Scientist: The target is the bacterial flagellar assembly factor FliW: MSDEATTIEDKTIRFPGGIPGFPQLERFVLVEVAPDSPFHELRSLDDPDVAMLVTVPWLFFPDYAPEIPEEDRVELGIERPEDATVFTTVSFDPDDENALILNLLGPFVVNVAERVGRQLVLADSDYPARARVELAAT

The starting nanobody, numbered sequentially along its chain, is: QVQLQESGGGLVQPGGSLRLSCAASGDTISNYYLGWYRQSPGKQRELVATISVGGSPFHVYSVKGRFTISRENAKNAWYLQMNSLKPEDTGVYYCHAFYGSGEKSWGQGTQVTVSS

Co-folded model of the target and the binder:
Amino acid sequence: MSDEATTIEDKTIRFPGGIPGFPQLERFVLVEVAPDSPFHELRSLDDPDVAMLVTVPWLFFPDYAPEIPEEDRVELGIERPEDATVFTTVSFDPDDENALILNLLGPFVVNVAERVGRQLVLADSDYPARARVELAAT
Amino acid sequence: QVQLQESGGGLVQPGGSLRLSCAASGDTISNYYLGWYRQSPGKQRELVATISVGGSPFHVYSVKGRFTISRENAKNAWYLQMNSLKPEDTGVYYCHAFYGSGEKSWGQGTQVTVSS
């Protein structure tokens, strides 16, 4: 029988030990915010008031090349590139809807098959926590 | 190691159409996020459109409704249909492929010129 993610439990991503700022929140789901949108909502199942907008950073920063520390790769069971997906939080400038701000310093790394992840802090990198990109205007 | 080759660029009048193609070799594209970027003279390379592993497209505001990205995994290729072209669409168009973990590859670029 083919096993597809059709329930909330099948869609749950676990973050053992929580994420920075929310050490008690370990269960999240990714919810598509609209059809064909590059954005998802990472929503806590442990606290309904906690949700954040996320995206795949290479869509906006194609040269982004974070090095996932070996310790984190081993703990998450990531051996090959296809074992992982990476996303970052994203926000809009309230005064400039054509500008996005991504947290390139703190990517989320998730093992796709195991549905387990961690938000990293790339402390030894020069990546900014508030990377701004202005989408092309007409 | 995936290698990418663009084709379909050229000179076209305003209001015209072009279809860009990116052919991949050395690996299959089925697990890749795929994209088109462009670079105008004196500017940085900018996003035009992307299409996810599952086939969900995204187009930046300036091309939405005029450009359509699509992928054809069976032919190991993806496309950018460009309609209602404007002079500001002029630039070198690059195809881009990446895994969700950040492994990436670029094409060499193809020139699109929209001029009377």

Colleague: Every structure and binding outcome here comes from computation, not experiment.

Scientist: What does the nanobody mutant Y33E/G102L do?

Colleague: Y33 in CDR1 rests against target V56, while G102 in CDR3 grazes target W58. Predicted affinity decreases, so the starting design remains the current lead. With no reliable pose, neither replacement can be singled out.

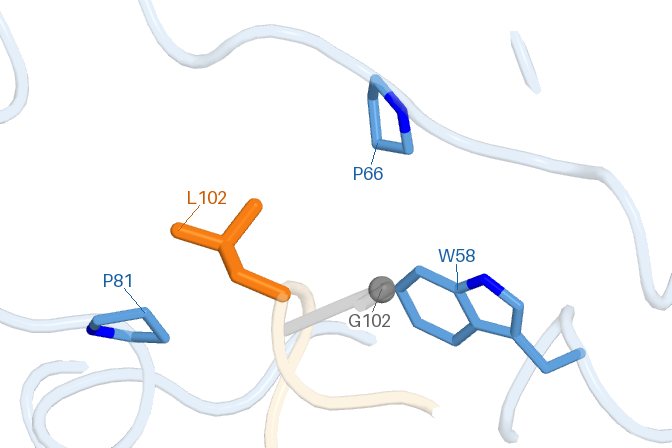
G102L is shown with target W58, P66 and P81, with the old residue gray, the new one orange and the target's residues blue. These views use one predicted model apiece and draw its polar contacts as dashes; the text counts only contacts that most of the models share.

Scientist: What about Y33E/K104E?

Colleague: Besides Y33, this changes K104 in CDR3, which lies against target P62 and D63. The pair lowers predicted affinity and leaves the pose uncertain. A glutamate might be repelled by target D63, but this mutant doesn't isolate that effect.

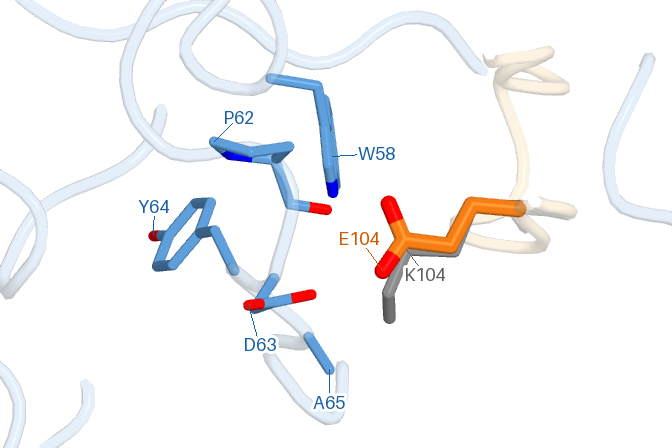
K104E is overlaid on the earlier pose, with target W58, P62, D63, Y64 and A65.

Scientist: How does G100S fare?

Colleague: G100 in CDR3 shares a backbone hydrogen bond with target V86. Predicted affinity is essentially unchanged, and the glycine stays. Serine keeps that bond and also touches target T85, apparently to little benefit.

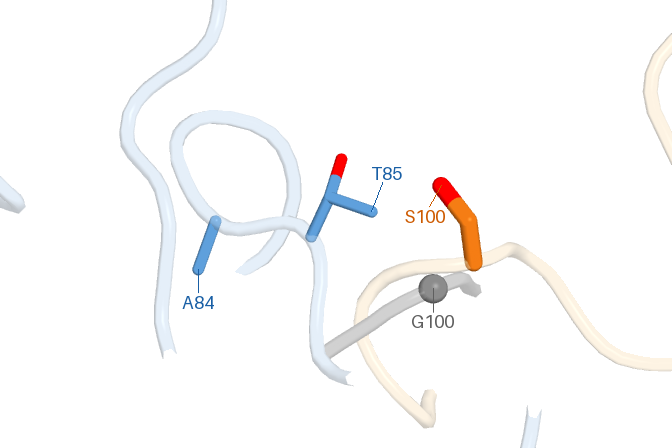
G100S appears with target A84 and T85.

Scientist: And F98K?

Colleague: F98 in CDR3 sits against target V56, W58 and L59. Here predicted affinity decreases. No dependable pose emerges, but a charged lysine is probably a poor substitute for an aromatic ring on this hydrophobic patch.

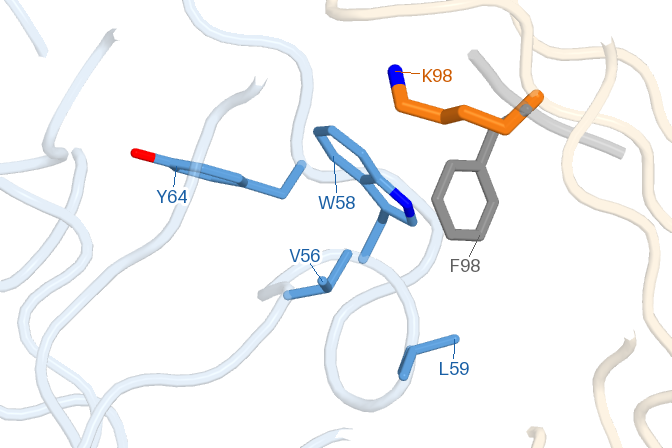
F98K is drawn with target V56, W58, L59 and Y64.

Scientist: What happens with S56R/S101N?

Colleague: S56 in CDR2 brushes target D36. S101 in CDR3 contacts target P81 and A84 and hydrogen-bonds to that proline's backbone. The result is a decrease in predicted affinity. Either larger side chain could be hard to accommodate, though the pose is too uncertain to tell.

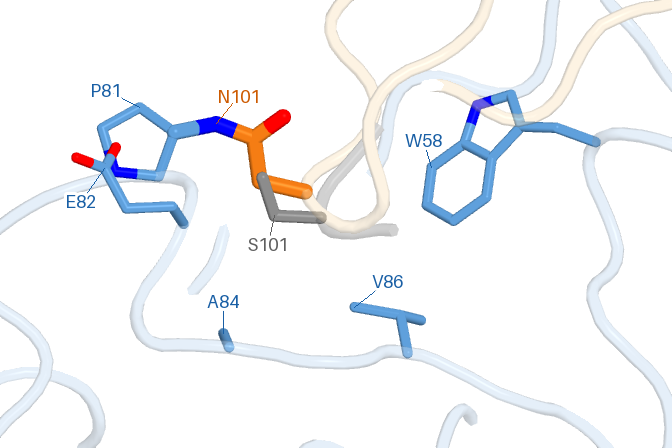
S101N is shown with target W58, P81, E82, A84 and V86.

Scientist: What does G100R/K104E give?

Colleague: These CDR3 positions supply the backbone bond to target V86 and the packing on target P62 and D63. Predicted affinity falls. There is no trustworthy pose to show whether the bulky arginine, the reversed charge or both are responsible.

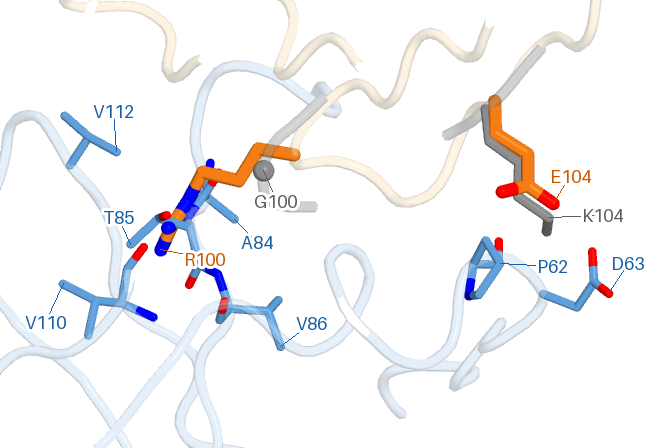
G100R/K104E is overlaid on the earlier pose, with target P62, D63, A84, T85, V86, V110 and V112.

Scientist: And Y33E by itself?

Colleague: This replaces only the tyrosine lying on target V56. Predicted affinity holds about level, and the current lead is unchanged. The glutamate finds no lasting partner, but other contacts adjust, including a new hydrogen bond from binder W106 to target D63, which may compensate. The earlier Y33E pairs therefore probably suffer from the other replacement or from the combination.

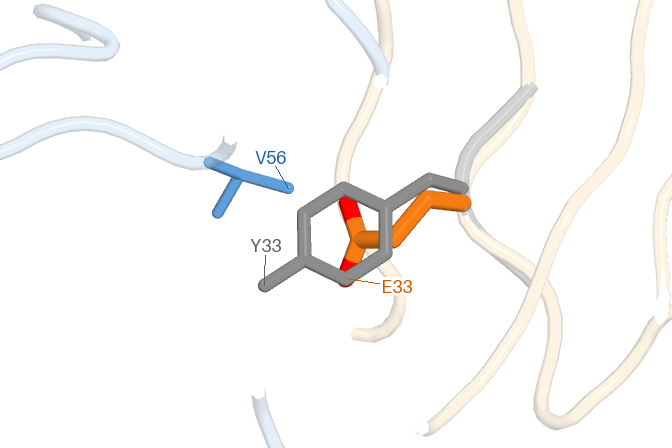
Y33E appears with target V56.

Scientist: What about V53S?

Colleague: V53 in CDR2 has no persistent contact with the target. Predicted affinity increases, making this the current lead. The serine only skims target D3. Elsewhere, binder S62 and Y99 gain packing on target A137 and E82, respectively, while binder S101 trades packing on target P81 for a bond between backbones. A small polar residue may suit this loop better, but its own contact hardly explains the gain.

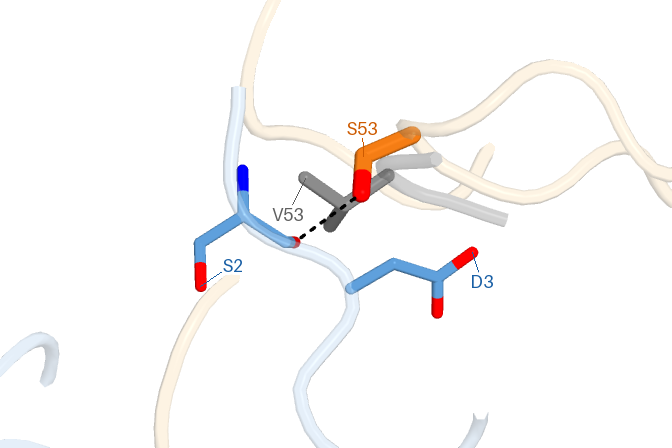
V53S is drawn with target S2 and D3.

Scientist: With V53S carried forward, what does F98Y do?

Colleague: The phenylalanine still contacts target V56, W58 and L59. With tyrosine, predicted affinity decreases. Of those contacts only W58 remains, suggesting that in this setting the added hydroxyl keeps the ring from seating fully.

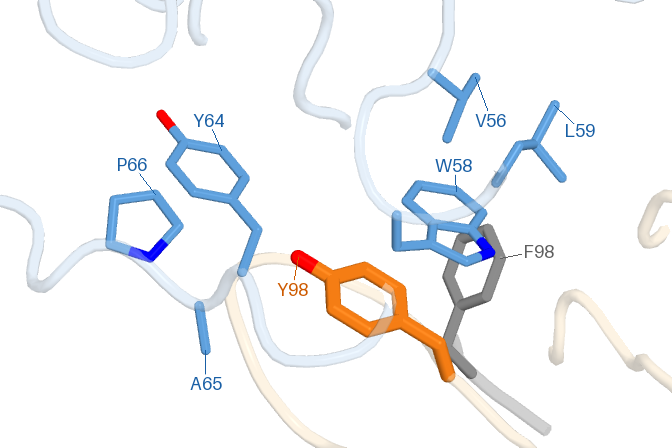
F98Y is shown with target V56, W58, L59, Y64, A65 and P66.

Scientist: How about S52A?

Colleague: S52 in CDR2 makes only glancing contact with target D3. This mutant has lower predicted affinity than the current lead, and its placement is unresolved. The hydroxyl may support the loop, but so faint a contact doesn't explain the loss.

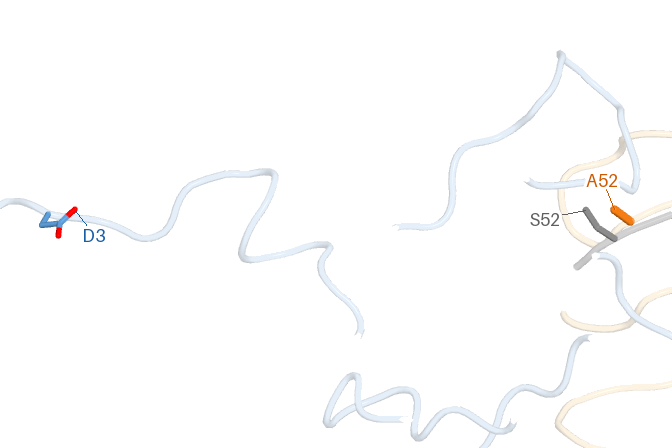
S52A appears with target D3.

Scientist: What comes of T50L?

Colleague: T50 in CDR2 leans on target L59. Predicted affinity rises, and T50L joins V53S in the current lead. Leucine keeps that contact and the pose shifts: binder Y33 now meets target P38 and L59 and hydrogen-bonds to the backbone of target D36. Some contacts go, including the bond from binder Y37 to the backbone of target W58. A larger, nonpolar side chain likely matches the target's leucine better.

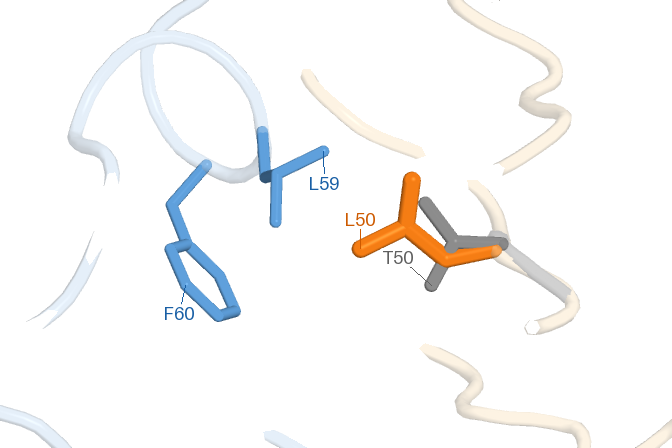
T50L is shown with target L59 and F60, with the old binder overlaid on the new pose.

Scientist: And Y33K/G54A?

Colleague: Y33 has those contacts with target D36, P38 and L59, and the backbone of G54 in CDR2 hydrogen-bonds to target D36. Predicted affinity decreases sharply. Lysine retains only the L59 contact, whereas alanine keeps its bond and adds packing on D36. That points toward the lost tyrosine, although the two replacements aren't separated.

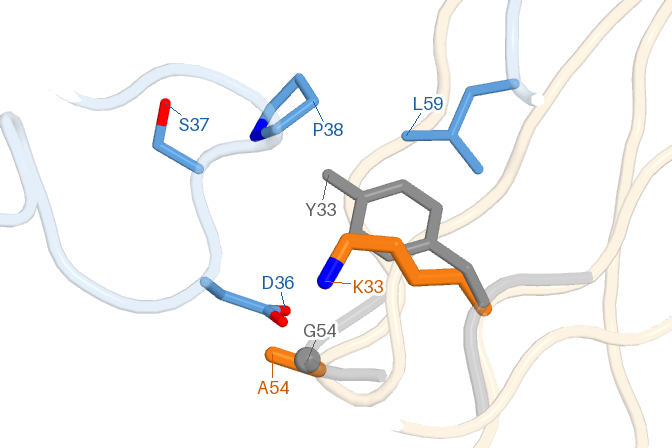
Y33K/G54A is drawn with target D36, S37, P38 and L59.

Scientist: What does F58L/F98Y do?

Colleague: F58 in CDR2 rests on target P38, and F98 now touches target W58 and L59. Together the replacements increase predicted affinity, and both enter the current lead. Binder L58 contacts target L135, binder Y98 lies on target V56 and L59, and framework R45 gains contact with target D63. Since F98Y alone is unfavorable in the earlier setting, the shifted pose may accommodate it better, or F58L may outweigh its cost.

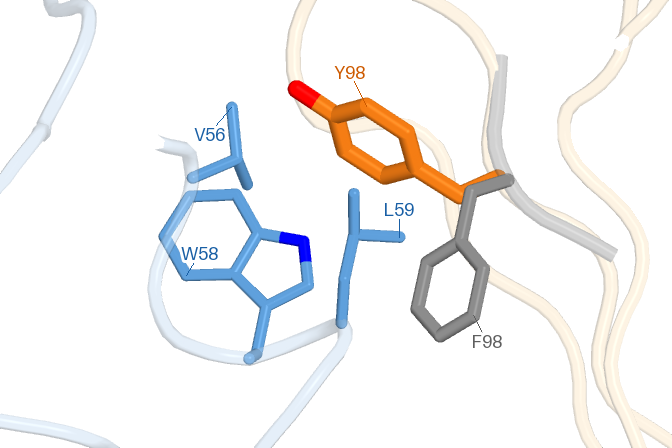
F98Y appears with target V56, W58 and L59.

Scientist: How does H59K fare?

Colleague: Binder H59 in CDR2 pairs its backbone with that of target A136 through a hydrogen bond. Predicted affinity goes down, so histidine stays. Lysine preserves the bond and even adds packing on A136, so the contacts don't account for the decrease.

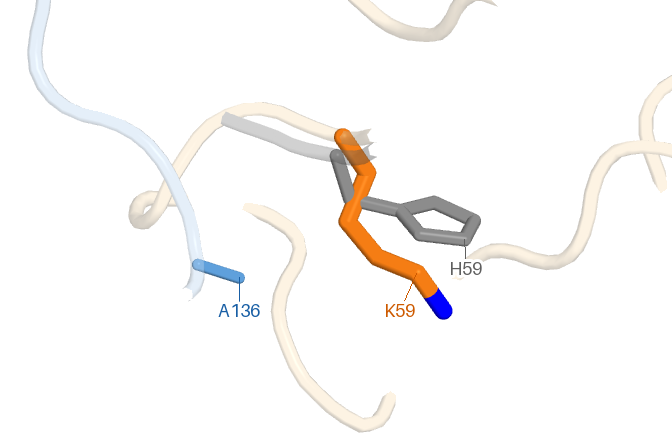
H59K is shown with target A136.

Scientist: What about Y33D?

Colleague: Y33 now hydrogen-bonds to the backbones of target D36 and S37 and lies against target P38 and L59. The replacement decreases predicted affinity. Aspartate scarcely reaches L59. Binder G55 and S56 gain bonds to target D36, but binder S53 loses its own, and binder Y61 leaves target N98. The short, charged side chain probably cannot replace the tyrosine's reach and packing in this pose.

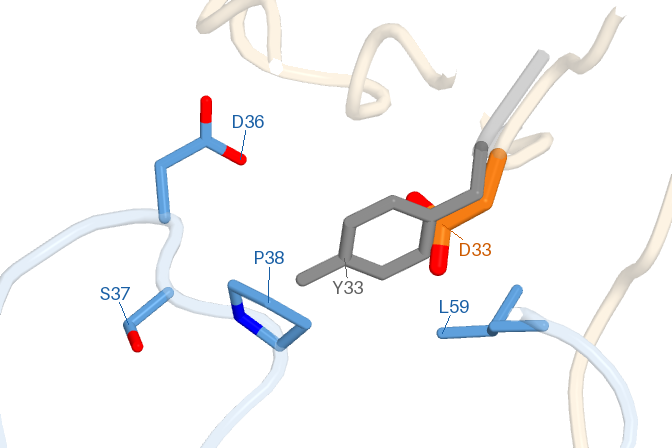
Y33D is drawn with target D36, S37, P38 and L59.

Scientist: Which design is best overall?

Colleague: It is T50L/V53S/F58L/F98Y, with a confidently modelled interface and far higher predicted affinity than the start: QVQLQESGGGLVQPGGSLRLSCAASGDTISNYYLGWYRQSPGKQRELVALISSGGSPLHVYSVKGRFTISRENAKNAWYLQMNSLKPEDTGVYYCHAYYGSGEKSWGQGTQVTVSS

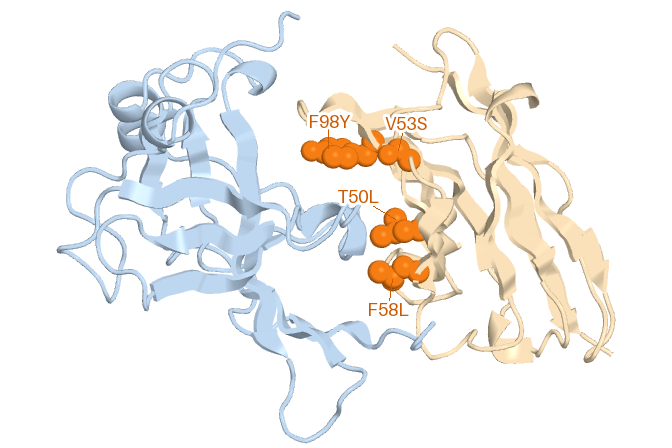
The final complex shows the target in pale blue and the binder in pale orange, with side chains that differ from the start as orange spheres.

Scientist: So what does FliW want from a binder?

Colleague: The predictions favor nonpolar and aromatic side chains around target L59, supplied by binder Y33, Y37, L50 and Y98. Tyrosine suits position 33 in the final pose because it offers both packing and hydrogen bonds. Position 98 favors an aromatic ring, with the choice apparently depending on its surroundings. Binder L47 and W106 extend the packing to target F60 and P62, respectively.

Around that core, small CDR2 residues S52, S53 and G54 hydrogen-bond to target D36, and binder R45 forms a salt bridge with target D63. Binder L58 covers target L135, while binder H59 and Y61 make backbone bonds to target A136 and E134.

The predictions disfavor lysine at binder positions 98 and 59, alanine at 52, and charged residues at 33 once the tyrosine is fully engaged. Both mutants containing K104E also fare worse, though that replacement is never isolated.